# An antibody Fv against a CopY family transcriptional regulator

Our target is a CopY family transcriptional regulator: MVSARRSPGRLEQDVLDCLASSETALSPREVQDRLAGEYAYTTVMTVLSRLLAKGIVVRHRTGRGFSYELPIPLEQVQASVQARRMRQILDSGGDRSGVLARFVTDLTPEDEQVLLRLLSDADRDDEA

Our starting Fv, with each chain numbered sequentially: VH: EVQLQQSGAELVKPGASVKLSCTASGFDLELTYIHWVKQRPEQGLEWIGRILPENGQTKYDPKFQGKATITADTSSNSAYLQLSSLTSEDTAVYYCSRGFLLKPEDYWGQGTLVTVSA VL: DIQMTQSPSSLSASLGGKVTITCKASQDIYNWLAWYQHKPGKGPRLLIHYASILQPGIPSRFSGSGSGRDYSFSISNLEPEDIATYYCLQHNSLSTFGGGTKLEIK

Computed backbone of the complex, before any changes:
Amino acid sequence: MVSARRSPGRLEQDVLDCLASSETALSPREVQDRLAGEYAYTTVMTVLSRLLAKGIVVRHRTGRGFSYELPIPLEQVQASVQARRMRQILDSGGDRSGVLARFVTDLTPEDEQVLLRLLSDADRDDEA
Amino acid sequence: EVQLQQSGAELVKPGASVKLSCTASGFDLELTYIHWVKQRPEQGLEWIGRILPENGQTKYDPKFQGKATITADTSSNSAYLQLSSLTSEDTAVYYCSRGFLLKPEDYWGQGTLVTVSA
Amino acid sequence: DIQMTQSPSSLSASLGGKVTITCKASQDIYNWLAWYQHKPGKGPRLLIHYASILQPGIPSRFSGSGSGRDYSFSISNLEPEDIATYYCLQHNSLSTFGGGTKLEIK
Repeated sequence: MVSARRSPGRLEQDVLDCLASSETALSPREVQDRLAGEYAYTTVMTVLSRLLAKGIVVRHRTGRGFSYELPIPLEQVQASVQARRMRQILDSGGDRSGVLARFVTDLTPEDEQVLLRLLSDADRDDEA
Repeated sequence: EVQLQQSGAELVKPGASVKLSCTASGFDLELTYIHWVKQRPEQGLEWIGRILPENGQTKYDPKFQGKATITADTSSNSAYLQLSSLTSEDTAVYYCSRGFLLKPEDYWGQGTLVTVSA
Repeated sequence: DIQMTQSPSSLSASLGGKVTITCKASQDIYNWLAWYQHKPGKGPRLLIHYASILQPGIPSRFSGSGSGRDYSFSISNLEPEDIATYYCLQHNSLSTFGGGTKLEIK
């Protein structure tokens, strides 16, 4: 079977799955060991640093090194990070209305229906 | 060990300004959010605002717009809260705390008492 | 701005008992709700985040639950060291503390 040597997202997903299966924060060495040495130590370090910069994981000092963990269940992380980043973008710009207008213009029909439903539910909550 | 060491108590006159400091050890300030929280005597906790030291971006509760200014200095691993035009309503203990994008304030400083008295 | 209504404002209970504190948000906060313990002379202590996730080192007799706008916090098997003021915090949009609950043990 021909497979990609290492797809761009496979290492990141393997690291995330590793952290999700642990009840404790893990060092880069512990992550490497749990991945059966499939990846070099420096490769694991690079991914953990990228995840930390994205806000997907948190890092704690443990003796001379660091340990890493997910702050919330893995299945919630991606949507949560993206939602907070969208809010940061809206908050940092001077033209909130213009940004929103362009975003709405590019919605797929499915996304448009989801958004309309969410806005409709918010209005009903005001009347309850 | 994660610690947030806050500056000492302040006794200040109405109309003055004060700048409080919060120094982190055991973690890099640049990789977290730093929050400031106010507690007046026998009152509850009030969130003032936060800073992301990485890029200096701040957010404030509307009640503190114009009253509070939050800054950070990553080279000294410190954050600061400046309070301006002090009144008796500003007499309170002020806390700094560490948070993350997806995790709220998990470590807090010991608090700094500010007393505003004529 | 999201408003947080915390109930009750004070409560008294017996050692070994159980207490429940509630917080209601003015809109959905999607589990971005934490619970803090605050004792005089100390900084607040995080007990629970994301509505129900226990902070490391916090005893399992502390628990949290809820979703949407309605969240609950409970302490079972009350001990003398549980005398404190407890606060919820929403951090979905900005941050807002509830009004607090003073717990006394008789």

Every structure and every change in binding here is a computed prediction, with no measurement to confirm it.

## The heavy loops and light Tyr50

We begin with two mutations, heavy Leu31 to Trp and light Tyr50 to Arg. Leu31, in CDR-H1, just grazes the target's Leu52 and Arg59, while Tyr50, in CDR-L2, rests on its Ile72 and Pro73. The interface after these mutations is plausibly far less stable, so the starting design remains our baseline. No reliable pose emerges. Tryptophan may be too bulky, or arginine may suit that nonpolar loop poorly, and we cannot separate the two.

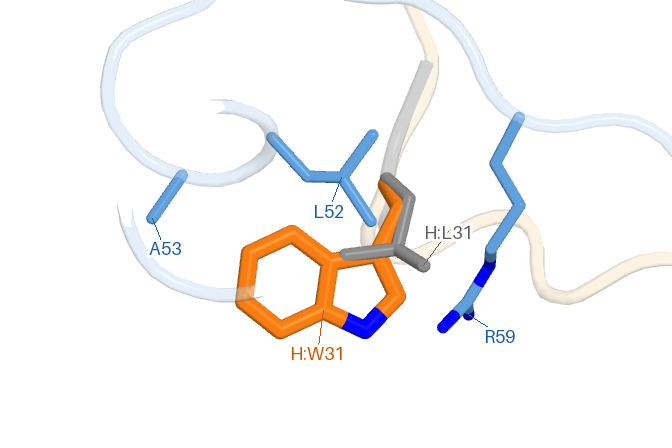
Heavy Leu31 to Trp, overlaid on the baseline pose near target Leu52, Ala53 and Arg59, with the old side chain gray, the new one orange and the target blue. These views use one predicted model apiece and draw its polar contacts as dashes; the text follows the consensus of the predictions, so the two can differ.

Next we try heavy Phe100 to Tyr with light Tyr50 to Asp. Phe100, in CDR-H3, leans on the target's Val58, and Tyr50 covers Ile72 and Pro73. Binding drops sharply, according to the model, and the baseline stays. The complex cannot be placed with confidence. Both mutations bring polar groups to hydrophobic contacts, where shedding water is probably costly.

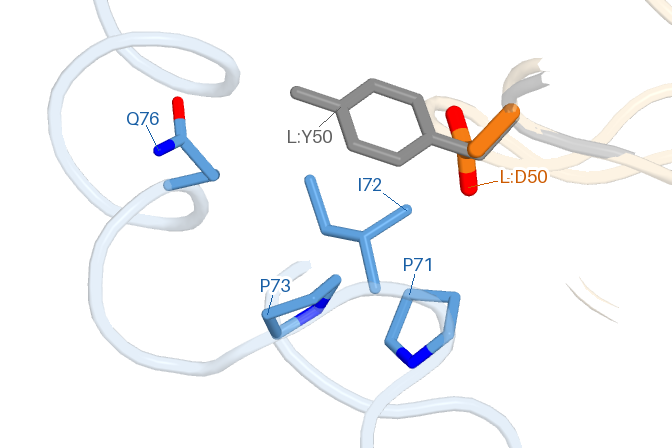
Light Tyr50 to Asp, overlaid on the baseline pose beside target Pro71, Ile72, Pro73 and Gln76.

Now take heavy Tyr33 to Gln and heavy Leu102 to Phe. Tyr33, in CDR-H1, hydrogen-bonds to the target's Gln88. Leu102, in CDR-H3, nestles among target Pro71, Ile72, Ser80 and Val81, where a loop meets a helix. Predicted affinity goes far down, and we keep neither mutation. With no trustworthy structure, we can only suspect the loss of a ring at 33, crowding at 102, or both.

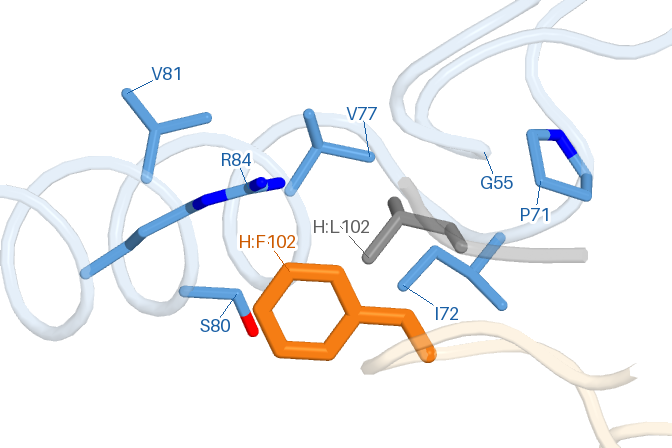
Heavy Leu102 to Phe among target Pro71, Ile72, Ser80 and Val81.

## CDR-L1 and the heavy-chain contacts

This design combines heavy Phe100 to Val with light Asp28 to Ile. Phe100 lies against Val58, while Asp28, in CDR-L1, has no lasting contact with the target. The modelled interface is plausibly more stable, and this becomes the baseline. Val100 only brushes Val58, but Ile28 reaches Ala122 in the target's tail, and heavy Lys103 now lies against target Pro71. That tail is rich in acidic residues, so exchanging a negative charge for a hydrophobic group may help, though neither mutation is tested alone.

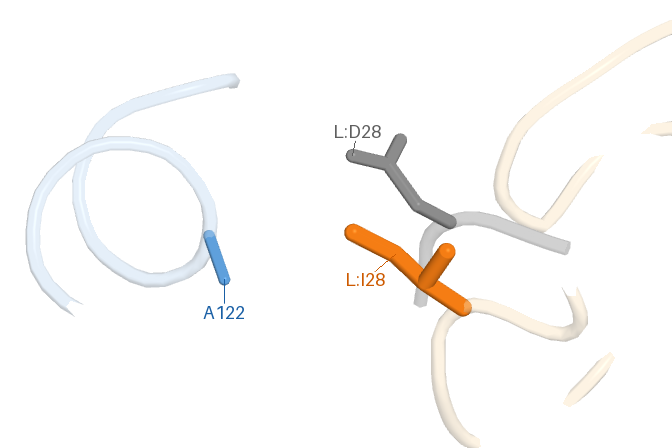
Light Asp28 to Ile beside target Ala122.

From there we try heavy Tyr33 to Arg and light Ile28 to Pro, changing the residues that meet Gln88 and Ala122. Computed binding falls steeply, and the baseline holds. The model finds no convincing arrangement. Arginine would bring positive charge near the target's Arg84, and proline could distort CDR-L1, so either might be responsible.

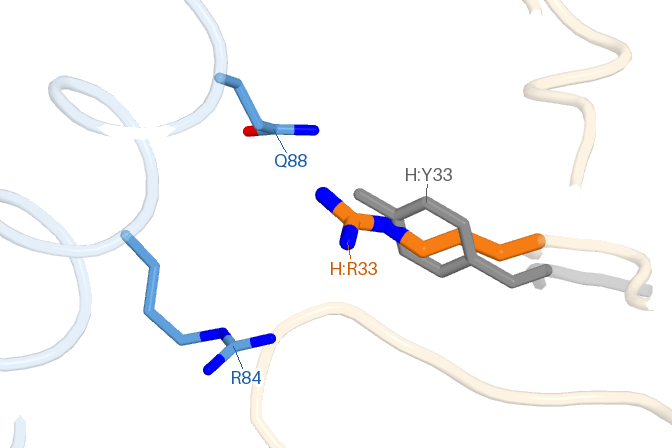
Heavy Tyr33 to Arg near target Arg84 and Gln88.

Here is heavy Leu102 to Phe on its own, in the pocket lined by Pro71, Ile72, Ser80 and Val81. The affinity prediction is far lower, so leucine stays. This single mutation is enough to leave the pose uncertain. Both side chains are hydrophobic, which suggests a problem of shape: a broad, rigid ring may not fit where a branched chain does.

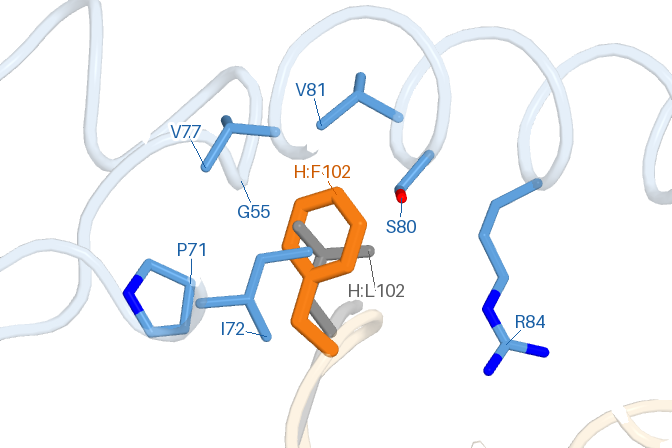
Heavy Leu102 to Phe, overlaid on the baseline pose among target Pro71, Ile72, Ser80 and Val81.

In the same pocket, we change heavy Leu102 to Tyr. The interface is plausibly much less stable in the model, and we again retain leucine. No dependable pose appears. Tyrosine presumably shares phenylalanine's difficulty with space, and adds a hydroxyl that needs a partner.

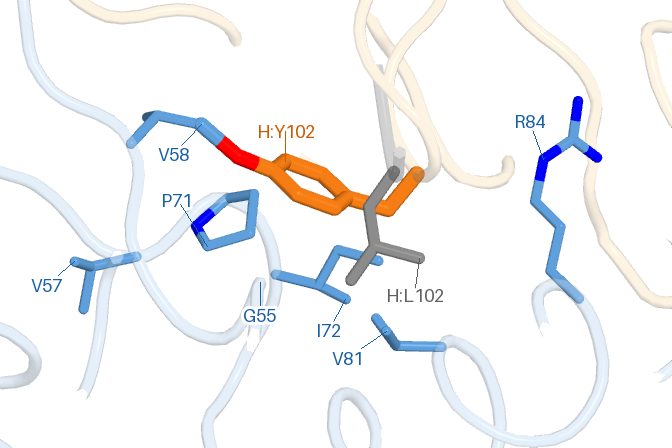
Heavy Leu102 to Tyr near target Gly55, Pro71, Ile72 and Val81.

Next come heavy Leu31 to Val and light Tyr50 to Ile. In the current baseline, Leu31 touches target Leu52, and Tyr50 lies along Ile72, Pro73 and Gln76, hydrogen-bonding to that glutamine. Binding drops a long way, by the model's estimate, and both mutations are set aside. The placement is again unresolved. Valine has less reach, and isoleucine offers neither a flat face nor a hydroxyl, so hydrophobic character alone seems insufficient at one or both sites.

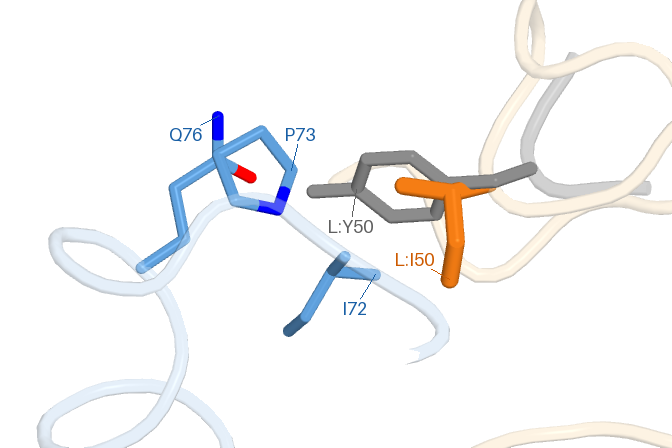
Light Tyr50 to Ile beside target Ile72, Pro73 and Gln76.

## Along the target helix and strands

Consider light Asn92 to Tyr. Asn92, in CDR-L3, uses its backbone to hydrogen-bond with the target's Arg84 and Arg87. Predicted affinity is well down, and the baseline is unchanged. This time we have a structure to inspect. Tyr92 keeps the backbone bond to Arg84, and both presses against and hydrogen-bonds to Arg87. Elsewhere, heavy Lys59 trades its salt bridge with target Asp91 for a hydrogen bond to that residue's backbone. The larger ring may shift the fit, although these contacts do not fully explain so large a loss.

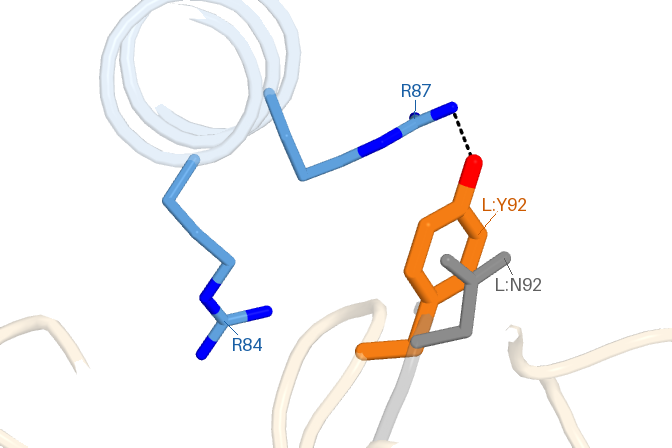
Light Asn92 to Tyr beside target Arg84 and Arg87.

Now we pair heavy Tyr33 to Phe with heavy Val100 to Leu. Tyr33 has its hydrogen bond to Gln88, and Val100 scarcely reaches Val58. The computed interface is plausibly more stable, and we carry both mutations into a new baseline. Leu100 sits properly against Val58, while Phe33 loses the hydrogen bond and only skims Gln88. Leucine's extra reach is an appealing explanation, but the credit belongs to the pair. At least in this combination, the hydroxyl at 33 is dispensable.

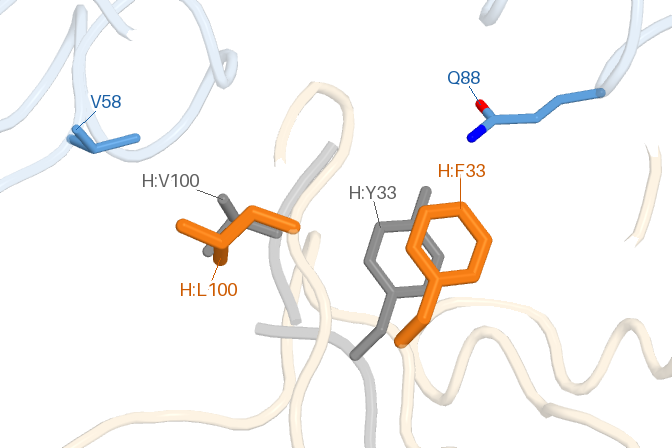
Heavy Tyr33 to Phe and heavy Val100 to Leu, with target Gln88 and Val58.

We then try heavy Gly26 to Asp, at a CDR-H1 position with no persistent target contact. Binding holds roughly steady, according to the model, and we stay with glycine. Asp26 does form a salt bridge with the target's Arg61. At the edge of an interface, water competes for both charges, which may be why the pairing adds so little.

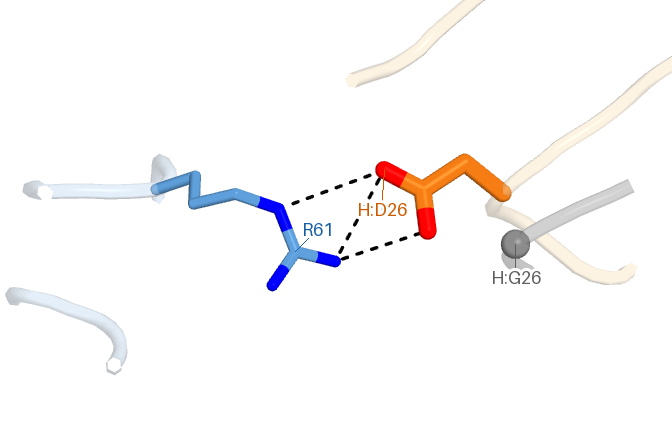
Heavy Gly26 to Asp beside target Arg61.

The next design joins heavy Gln57 to Asn with light Asn92 to Tyr. Gln57, in CDR-H2, hydrogen-bonds to the backbone of target Gln88, and the backbone of Asn92 bonds to Arg84. Expected affinity falls heavily, so neither is adopted. The pose is too uncertain to read. The shorter asparagine might miss its partner, but Tyr92 has already fared badly alone and could account for the result.

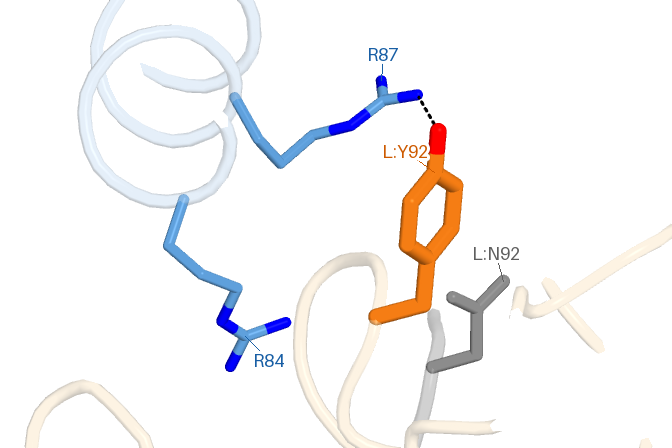
Light Asn92 to Tyr with target Arg84 and Arg87.

## Around the target's Pro71 loop

Take light Ile28 to Asp together with light Tyr50 to Lys. Ile28 now rests against target Asp125, and Tyr50 still spans Ile72, Pro73 and Gln76. The predicted interface is plausibly far less stable, and the baseline stands. We get no credible complex. Asp28 could be repelled by the acidic tail, while lysine would replace a ring with a flexible, charged chain on a largely nonpolar patch.

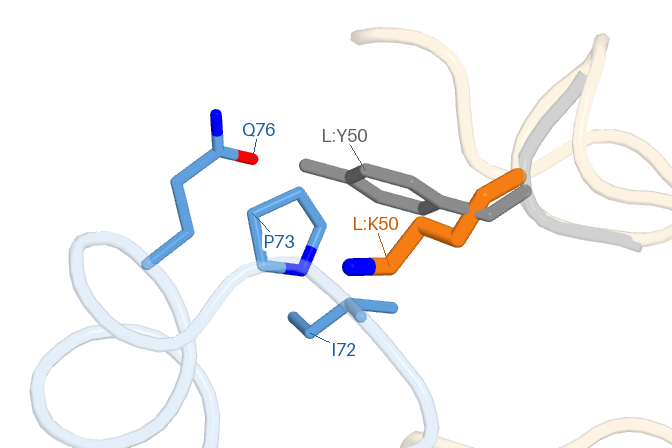
Light Tyr50 to Lys, overlaid on the baseline pose beside target Ile72, Pro73 and Gln76.

Now we try heavy Phe33 to Tyr and heavy Leu102 to Phe. Phe33 has only a glancing contact with Gln88, and Leu102 occupies its usual pocket. Modelled binding drops markedly, and we discard the pair. Once more the pose is unsettled. Earlier baselines accommodate Tyr33, whereas Phe102 is damaging by itself, so crowding in the pocket is the likelier cause.

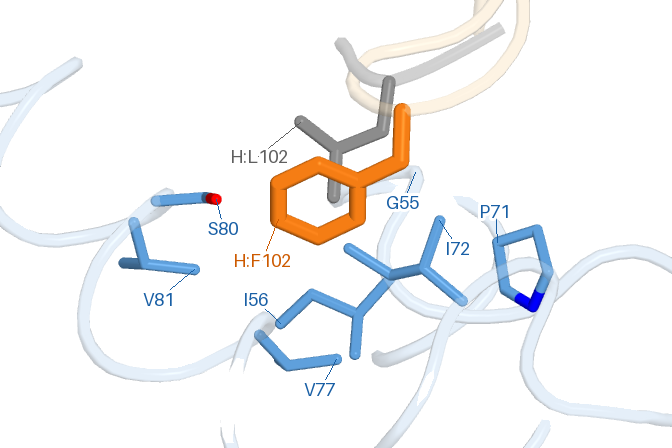
Heavy Leu102 to Phe surrounded by target Gly55, Pro71, Ile72, Ser80 and Val81.

We turn to light Pro56 to Phe, in CDR-L2, where the proline touches the target's His60. Predicted affinity goes up, and this design becomes the baseline. Phe56 keeps His60 and extends to target Ala25 and Thr62. Nearby, light His49 exchanges its hydrogen bond to the backbone of Pro71 for a packing contact with that residue. The ring probably helps by covering surface that proline cannot reach.

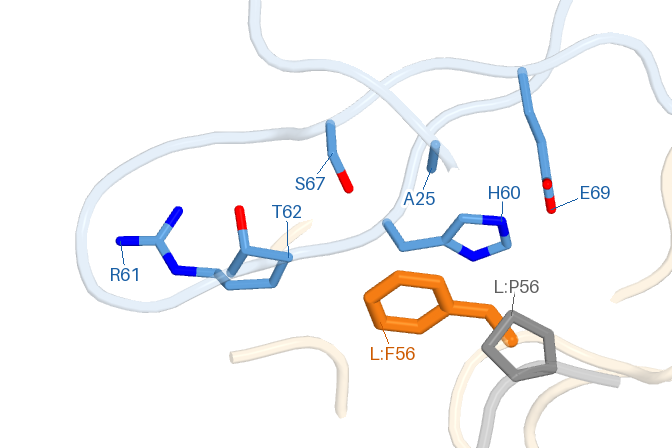
Light Pro56 to Phe beside target Ala25, His60 and Thr62.

## The whole interface

That design is our best overall. It carries heavy Tyr33 to Phe, heavy Phe100 to Leu, light Asp28 to Ile and light Pro56 to Phe. It is predicted to bind far better than the start, with a confidently modelled interface.

Here is its sequence: VH: EVQLQQSGAELVKPGASVKLSCTASGFDLELTFIHWVKQRPEQGLEWIGRILPENGQTKYDPKFQGKATITADTSSNSAYLQLSSLTSEDTAVYYCSRGLLLKPEDYWGQGTLVTVSA VL: DIQMTQSPSSLSASLGGKVTITCKASQIIYNWLAWYQHKPGKGPRLLIHYASILQFGIPSRFSGSGSGRDYSFSISNLEPEDIATYYCLQHNSLSTFGGGTKLEIK

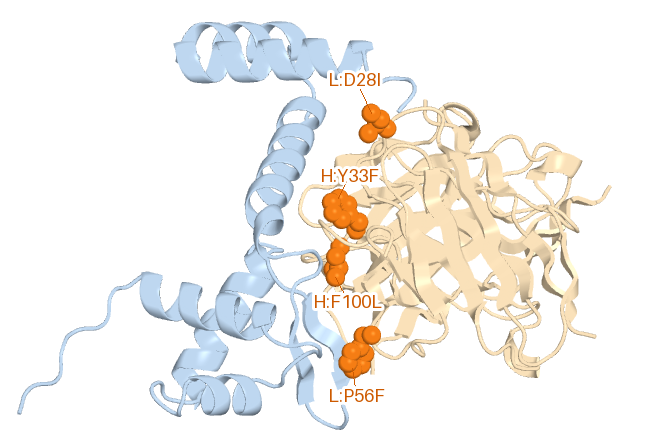
The final complex, with the target pale blue, the binder pale orange and the side chains that differ from the start as orange spheres.

So what does this target want? The predictions favor a hydrophobic core of heavy-chain leucines: Leu100 on Val58, Leu101 on Val81 and Arg84, and Leu102 in the pocket by Pro71 and Ile72. Light-chain rings flank them, with Trp32 on Ile72, Ser80 and Arg84, Tyr50 along Ile72, Pro73 and Gln76, and Phe56 over Ala25, His60 and Thr62.

Around that core, the favored design keeps heavy Gln57 bonded to the backbone of Gln88, heavy Lys59 paired with Asp91, and the backbone of light His91 and Asn92 bonded to Arg84. On the evidence of paired mutations, the predictions also lean toward a ring at heavy 33 and a hydrophobic side chain at light 28, facing the target's tail.

They argue most clearly against phenylalanine or tyrosine at heavy 102 and tyrosine at light 92. Every replacement of light Tyr50 also fares badly, though always alongside another mutation. And an added salt bridge at the rim, like the one from heavy 26, brings no clear predicted gain.